Nanobody mutations against a DUF5662 family protein

Target, a DUF5662 family protein from Fictibacillus: MPAYGKYLLYIFEHKLNVFIECWKLGLYVQAFTHDLSKLHPAEFFTYAKKFYSDEKPSEVEWQYAWLHHQHHNKHHWNYWVVDQLKREAVPIPRKFILEMICDYKSISRR

Starting nanobody, numbered sequentially: DVQLVESGGGLVQPGGSLRLSCAASESSFSIYQMAWYRQGPGEQRELVAVISNGGIAVYADSVKGRFTISRDNAKNMVYLLMSNLRPEDTAVYYCNRGSYAPWGQGTQVTVSS

This is the structural model for those sequences.
Amino acid sequence: MPAYGKYLLYIFEHKLNVFIECWKLGLYVQAFTHDLSKLHPAEFFTYAKKFYSDEKPSEVEWQYAWLHHQHHNKHHWNYWVVDQLKREAVPIPRKFILEMICDYKSISRR
Amino acid sequence: DVQLVESGGGLVQPGGSLRLSCAASESSFSIYQMAWYRQGPGEQRELVAVISNGGIAVYADSVKGRFTISRDNAKNMVYLLMSNLRPEDTAVYYCNRGSYAPWGQGTQVTVSS
Repeated sequence: MPAYGKYLLYIFEHKLNVFIECWKLGLYVQAFTHDLSKLHPAEFFTYAKKFYSDEKPSEVEWQYAWLHHQHHNKHHWNYWVVDQLKREAVPIPRKFILEMICDYKSISRR
Repeated sequence: DVQLVESGGGLVQPGGSLRLSCAASESSFSIYQMAWYRQGPGEQRELVAVISNGGIAVYADSVKGRFTISRDNAKNMVYLLMSNLRPEDTAVYYCNRGSYAPWGQGTQVTVSS
């Protein structure tokens, strides 16, 4: 299906751009591991439909994929949340704040 | 999907202040990390500041202490308060929510005497 191919291409391009930014900051492990969860079935098919298909996922499908991504990637704030209602969270370790920055800097290359 | 509209740019003298606004469409704004970028004449677009969905902010070194990013999730707004502006801050400023979002038109900031 063309949506899955387009999303796979996006994943490779995104990972390459983030790899470059992480490498500049000495984040060598994260340069390789950033966003690997996007290839997991819990995220891949739903994300591909969300952004590259006319037939969108249901709200519940999207929420599951989004939660999977947030909870499997330490460079997202929601990974560190202890209590959603009280908005309590553990401080994000510096290396994951830097990875988040690399993620956002990679957008400049598009 | 989500549309982001930047505003609040203009001409300002060195040392002046401006507040940029970024209006988002109503859906799903509060779950996204948001960022400001800028692009000067002939330059690559560069990251200025990022704010988490919970309000944690991170800044580029060139703007630390002078710029403040903030958000109002009830109004679907992100702001960039720019203080002590310098000629090198002259650029088109963009907001963006991450890897999946297209760029908007931006808002021009010009710092000149």

Every structure and binding outcome here comes from computation rather than experiment.

Step 1. Problem: How does the nanobody fare with p.Val58Leu + p.Tyr100Met? Solution: The prediction is about level, so the start remains the working design. In CDR2, Leu58 keeps target Ile101 and adds Ile97. In CDR3, methionine retains most aromatic neighbours, exchanging target Tyr47 for Tyr52, but loses the hydrogen bond to target Lys38.

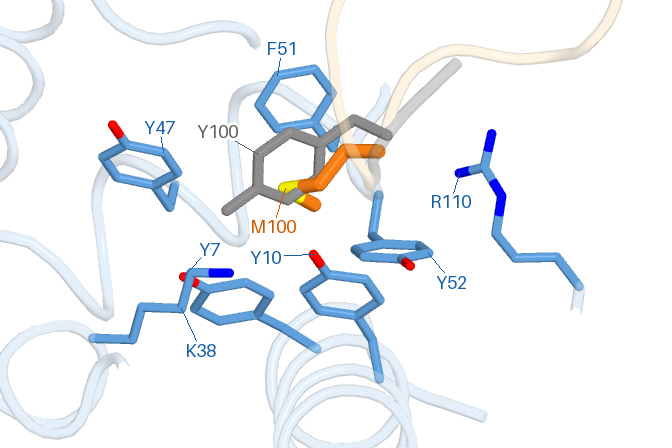
Mutation p.Tyr100Met near target Lys38 and Phe51, with the old side chain gray, the new orange and target residues blue. These views use one predicted model apiece and draw its polar contacts as dashes; some don't hold up in repeat predictions, and the text doesn't count them.

Step 2. Problem: What follows from p.Gln33His + p.Asn96Ile + p.Tyr100Val? Solution: The variant comes out behind in the prediction, with no reliable placement. Valine may be too short to replace binder Tyr100 against target Tyr7, Tyr10, Tyr47 and Phe51.

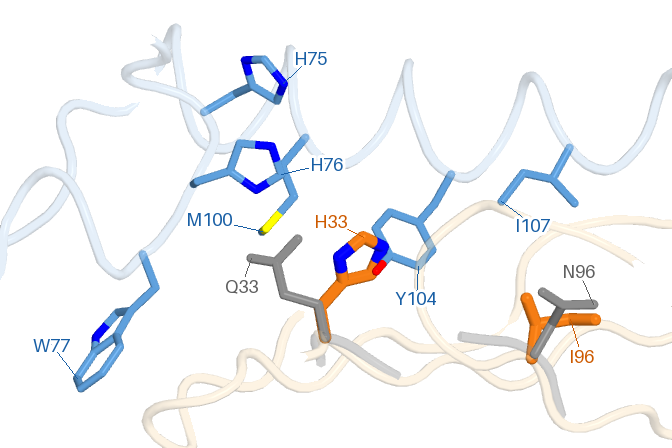
Mutations p.Gln33His + p.Asn96Ile, overlaid on the earlier pose, near target Trp77 and Ile107.

Step 3. Problem: What about p.Gln33Tyr + p.Gly54Arg? Solution: The prediction puts it behind. Both original residues only graze target Trp77. Larger replacements might crowd that area, but the modelled complex is too uncertain to tell.

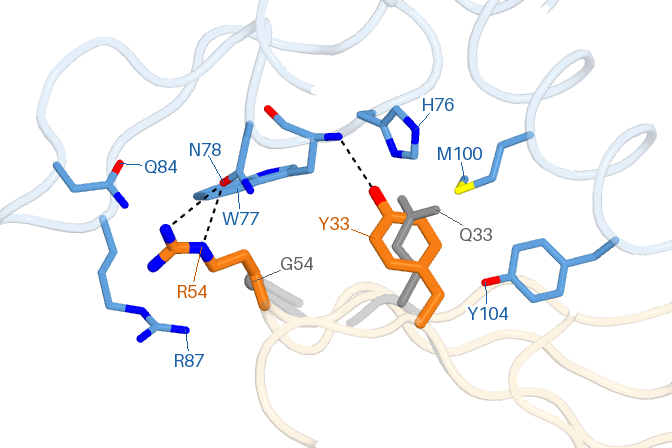
Mutations p.Gln33Tyr + p.Gly54Arg near target Trp77 and Tyr104.

Step 4. Problem: How does p.Gly98Pro + p.Ser99Pro + p.Tyr100Phe compare? Solution: It comes out behind, without a dependable pose. These CDR3 mutations remove the hydroxyls available to bond with target Tyr10 and Lys38, and consecutive prolines may distort the loop.

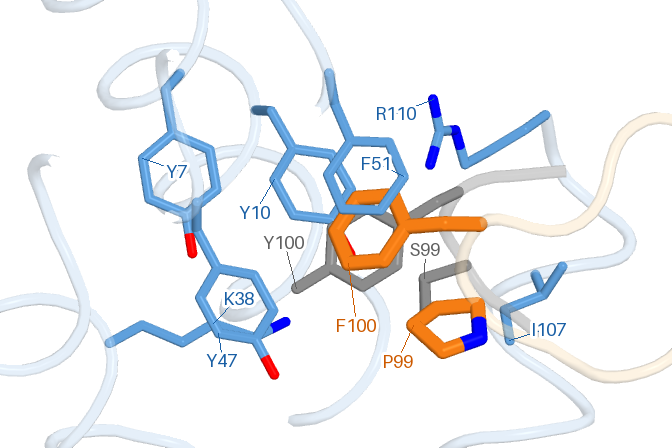
Mutations p.Ser99Pro + p.Tyr100Phe near target Tyr10 and Lys38.

Step 5. Problem: Where does p.Gly54Arg + p.Gly98Tyr + p.Tyr100Phe land? Solution: Behind in the prediction, with its contacts unresolved. Binder Gly98 originally skims target Tyr104, Ile107 and Arg110, where a ring may not fit.

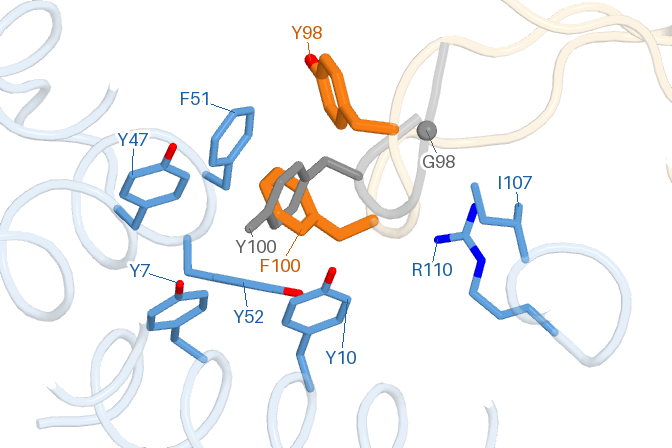
Mutations p.Gly98Tyr + p.Tyr100Phe near target Tyr10 and Arg110.

Step 6. Problem: What does p.Val58Lys + p.Ser99Thr + p.Ala101Phe do? Solution: It falls behind, and no trustworthy pose shows why. One possibility is that charged lysine poorly replaces valine against hydrophobic target Ile101.

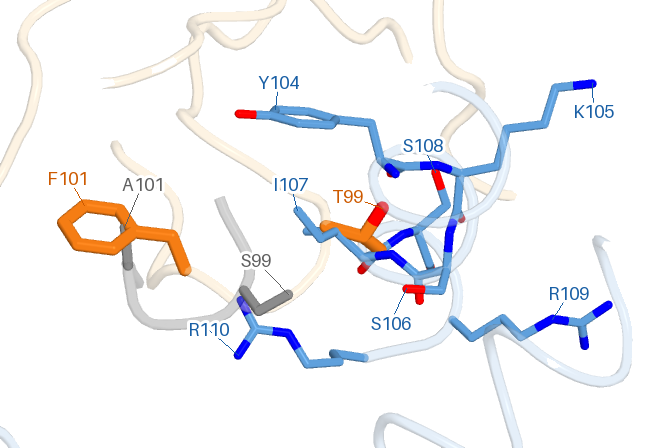
Mutations p.Ser99Thr + p.Ala101Phe, overlaid on the earlier pose, near target Ile107 and Arg110.

Step 7. Problem: What about p.Gly54Ser + p.Ser99Glu? Solution: This pair comes out far ahead in the prediction and enters the working design. Ser54 packs against and hydrogen-bonds to target Trp77, which glycine only brushed. Glu99 keeps a hydrogen bond to target Tyr10, adds one to His14 and forms a salt bridge with Lys38. Together these gains apparently outweigh the nearby negative charges of target Asp35 and Asp103, and binder Asn53's lost bond to target Asn78.

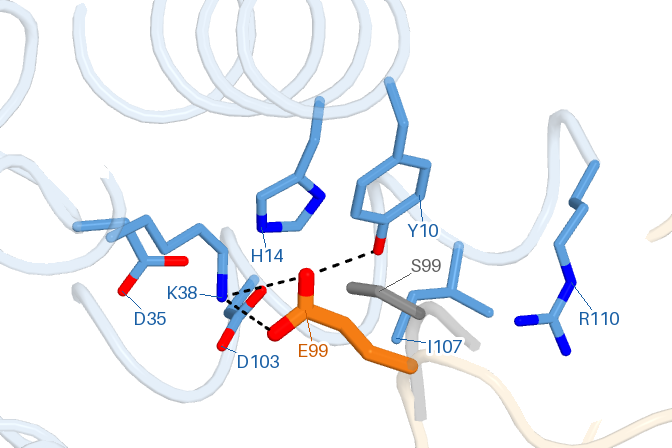
Mutation p.Ser99Glu near target Tyr10, His14 and Lys38.

Step 8. Problem: How does p.Glu99Phe + p.Tyr100Phe fare? Solution: It comes out far behind, with no reliable placement. Phenylalanine offers neither charge nor hydroxyl, so both positions probably lose their polar links to target Lys38.

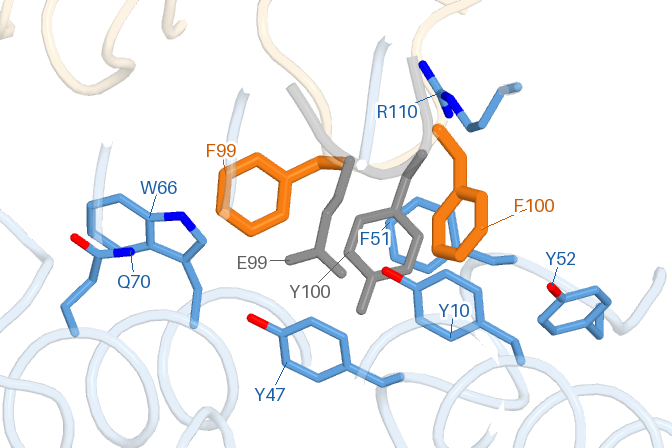
Mutations p.Glu99Phe + p.Tyr100Phe near target Tyr10 and Phe51.

Step 9. Problem: What follows from p.Ser30Tyr + p.Arg97Thr? Solution: The prediction places it far behind. Both positions keep their backbone bonds, and Tyr30 adds packing against target Arg87, so local contacts do not explain the result. The cost may be indirect: binder Glu99 loses its hydrogen bonds to target Tyr10 and His14.

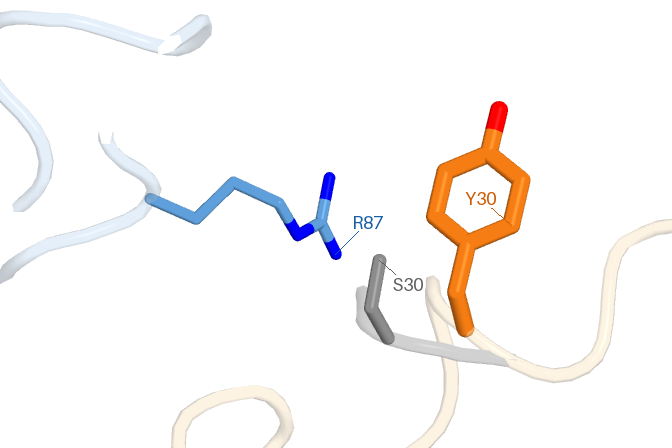
Mutation p.Ser30Tyr beside target Arg87.

Step 10. Problem: Where does p.Ser30Lys + p.Asn53Tyr + p.Tyr100Ser land? Solution: It comes out behind. Position 30 moves from target Arg87 to Trp66, while binder Tyr53 picks up that arginine. Small Ser100 reaches target Tyr10 and Phe51 but gives up Tyr7, Lys38 and Tyr47, plausibly the larger cost.

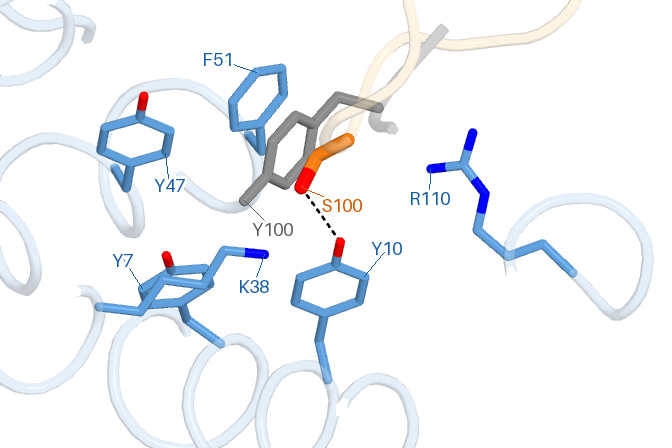
Mutation p.Tyr100Ser near target Tyr7, Tyr10 and Phe51.

Step 11. Problem: How does p.Gln33Phe + p.Val58Trp + p.Glu99Val compare? Solution: It ends far behind in the prediction, its arrangement uncertain. Valine cannot reproduce glutamate's salt bridge to target Lys38, and the new rings may crowd target Met100, Ile101 and Tyr104.

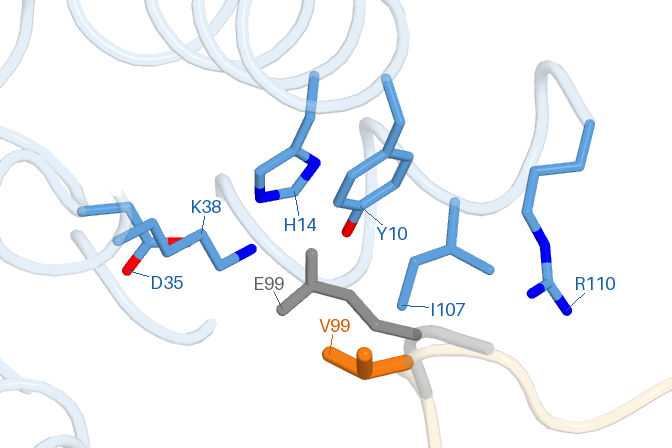
Mutation p.Glu99Val near target His14 and Lys38.

Step 12. Problem: What does p.Tyr100Leu + p.Ala101Gln do? Solution: The variant comes out far behind. Leucine keeps some aromatic packing but loses target Tyr7, Lys38 and Tyr47. Binder position 101 trades a backbone bond to target Arg110 for contact with Phe51. Binder Glu99 also loses its bonds to target Tyr10 and His14, suggesting a wider CDR3 disturbance.

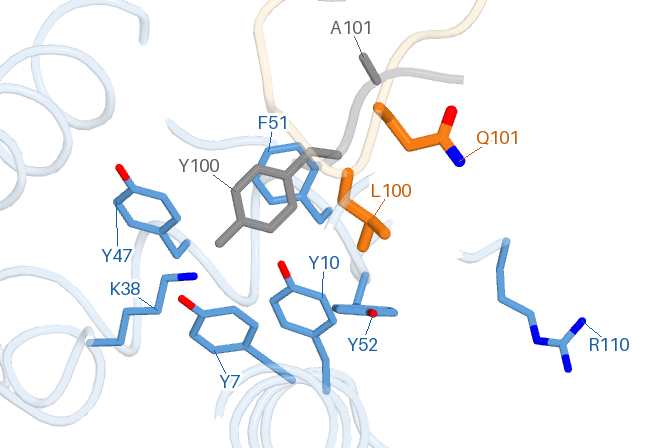
Mutations p.Tyr100Leu + p.Ala101Gln near target Phe51 and Arg110.

Step 13. Problem: What about p.Gln33Arg + p.Ala35Leu + p.Gly98Ser? Solution: It trails far behind, without a credible pose. Binder Gln33 and Ala35 both rest against target Tyr104, where bulkier side chains may lack room.

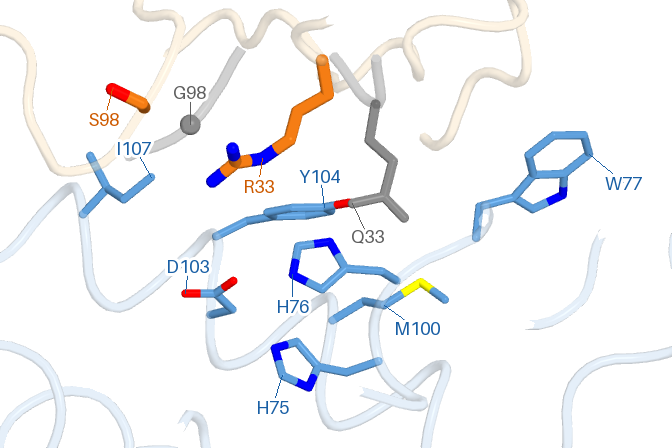
Mutations p.Gln33Arg + p.Gly98Ser near target Met100 and Tyr104.

Step 14. Problem: How does p.Ser30Arg + p.Val50Ile fare? Solution: It comes out ahead in the prediction and becomes the working design. Valine touched target Tyr104, whereas isoleucine also reaches Met100 and Ile101 on that helix. Arg30 loses serine's backbone bond to target Arg87 and finds no stable partner, so fuller hydrophobic packing is the likelier explanation, though it is not tested alone.

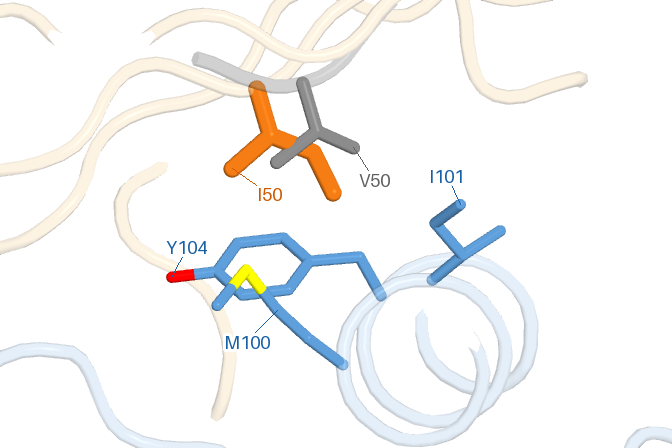
Mutation p.Val50Ile near target Met100, Ile101 and Tyr104.

Step 15. Problem: What follows from p.Ile31Asn + p.Gln33Pro + p.Ser52Gly? Solution: The prediction puts it ahead, and all three join the working design. Pro33 exchanges glutamine's hydrogen bonds to target Trp77 and Tyr104 for packing against Met100 and Tyr104, plus a backbone bond to the latter. Asn31 stays against target Trp66, binder Tyr32 gains a bond to it, and binder Arg30 engages target Arg87. A better-seated CDR1 may offset the packing against target Trp77 lost at binder positions 52, 54 and 56.

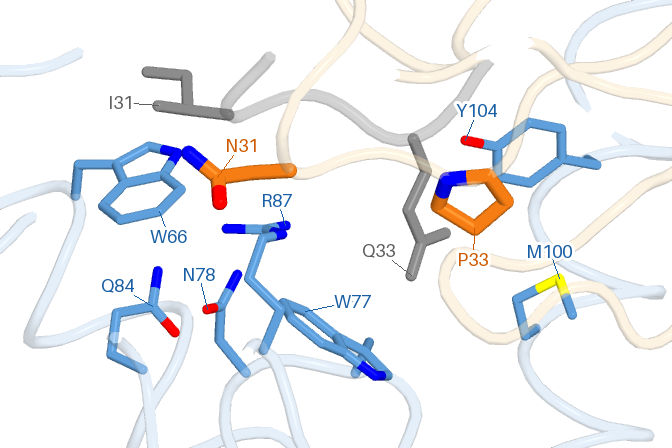
Mutations p.Ile31Asn + p.Gln33Pro near target Trp66, Met100 and Tyr104.

Step 16. Problem: Where does p.Arg30Ser + p.Pro33Gln land? Solution: Restoring these starting residues comes out behind. Gln33 regains its hydrogen bonds but lacks proline's packing against target Tyr104. Ser30 scarcely reaches target Arg87, and binder Tyr32 loses its bond to target Trp66. This supports the Arg30 and Pro33 pair without separating their contributions.

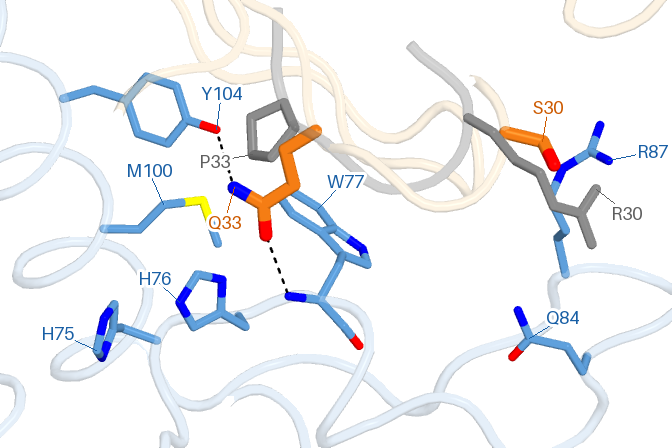
Mutations p.Arg30Ser + p.Pro33Gln near target Trp77, Arg87 and Tyr104.

Step 17. Problem: What does p.Asn31His + p.Glu99Gln do? Solution: It comes out far behind in the prediction. His31 still touches target Trp66. Gln99 keeps the hydrogen bonds to target Tyr10 and His14 and also bonds to Asp35, Lys38 and Asp103, but being neutral, it forms no salt bridge. Charge therefore seems more valuable here than extra hydrogen bonds, although His31 could share the blame.

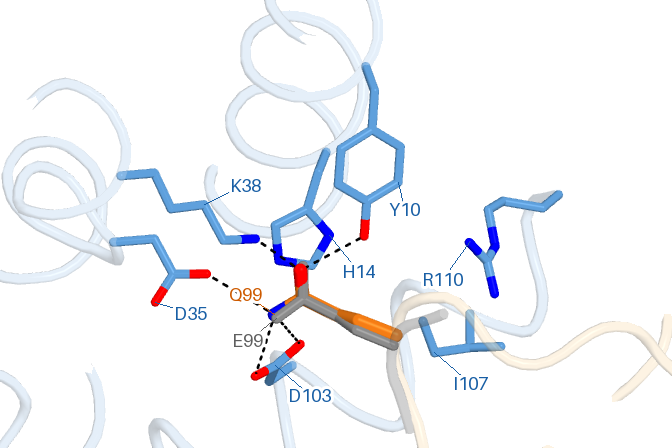
Mutation p.Glu99Gln near target Asp35, Lys38 and Asp103.

Step 18. Problem: How does p.Tyr32His + p.Ile50Phe + p.Tyr100Asn compare? Solution: The prediction leaves it far behind. Phe50 keeps isoleucine's partners, but His32 drops the bond to target Trp66, and Asn100 loses target Tyr7, Lys38 and Tyr47. Binder Glu99 also loses its bond to target Tyr10, so several losses probably contribute.

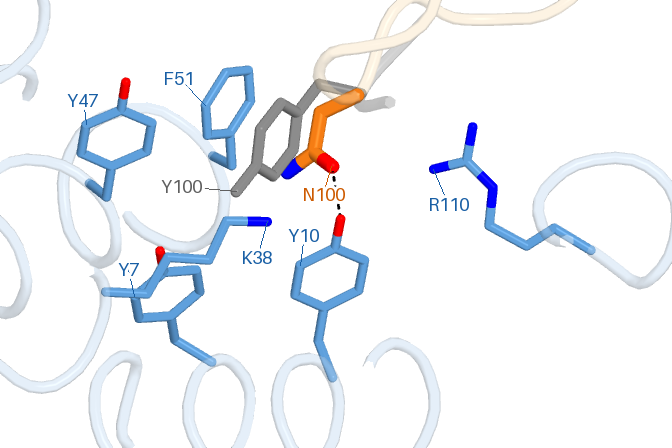
Mutation p.Tyr100Asn near target Tyr10, Lys38 and Phe51.

The best design comes from step 15 and is far ahead of the start in the prediction. It carries p.Ser30Arg + p.Ile31Asn + p.Gln33Pro + p.Val50Ile + p.Ser52Gly + p.Gly54Ser + p.Ser99Glu.

Final sequence: DVQLVESGGGLVQPGGSLRLSCAASESSFRNYPMAWYRQGPGEQRELVAIIGNSGIAVYADSVKGRFTISRDNAKNMVYLLMSNLRPEDTAVYYCNRGEYAPWGQGTQVTVSS

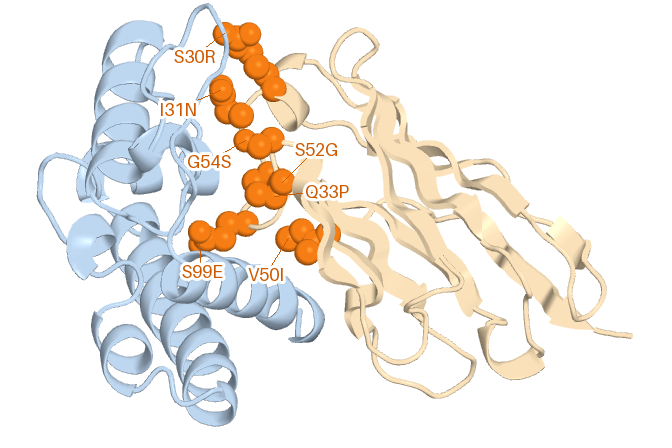
The final complex, with the target pale blue, the nanobody pale orange and side chains that differ from the start as orange spheres.

For this target, the predictions favor a CDR3 with glutamate at 99, pairing with target Lys38 and bonding to Tyr10 and His14. Beside it, they favor tyrosine at 100, whose ring meets the target's aromatic cluster while its hydroxyl supplies hydrogen bonds. Methionine there appears tolerated in the one combination tried.

Against the target helix bearing Met100, Ile101 and Tyr104, they favor compact nonpolar binder residues: Pro33, Ala35, Ile50 and Val58. Framework Tyr37 and Trp103 cover target Ile107, Ser54 offers a small polar partner for target Trp77, and binder positions 30 to 32 engage target Arg87 and Trp66. The predictions disfavor combinations that remove the charge at binder position 99, put short side chains at 100, enlarge 33 or replace Gly98, though none of these changes is tested alone.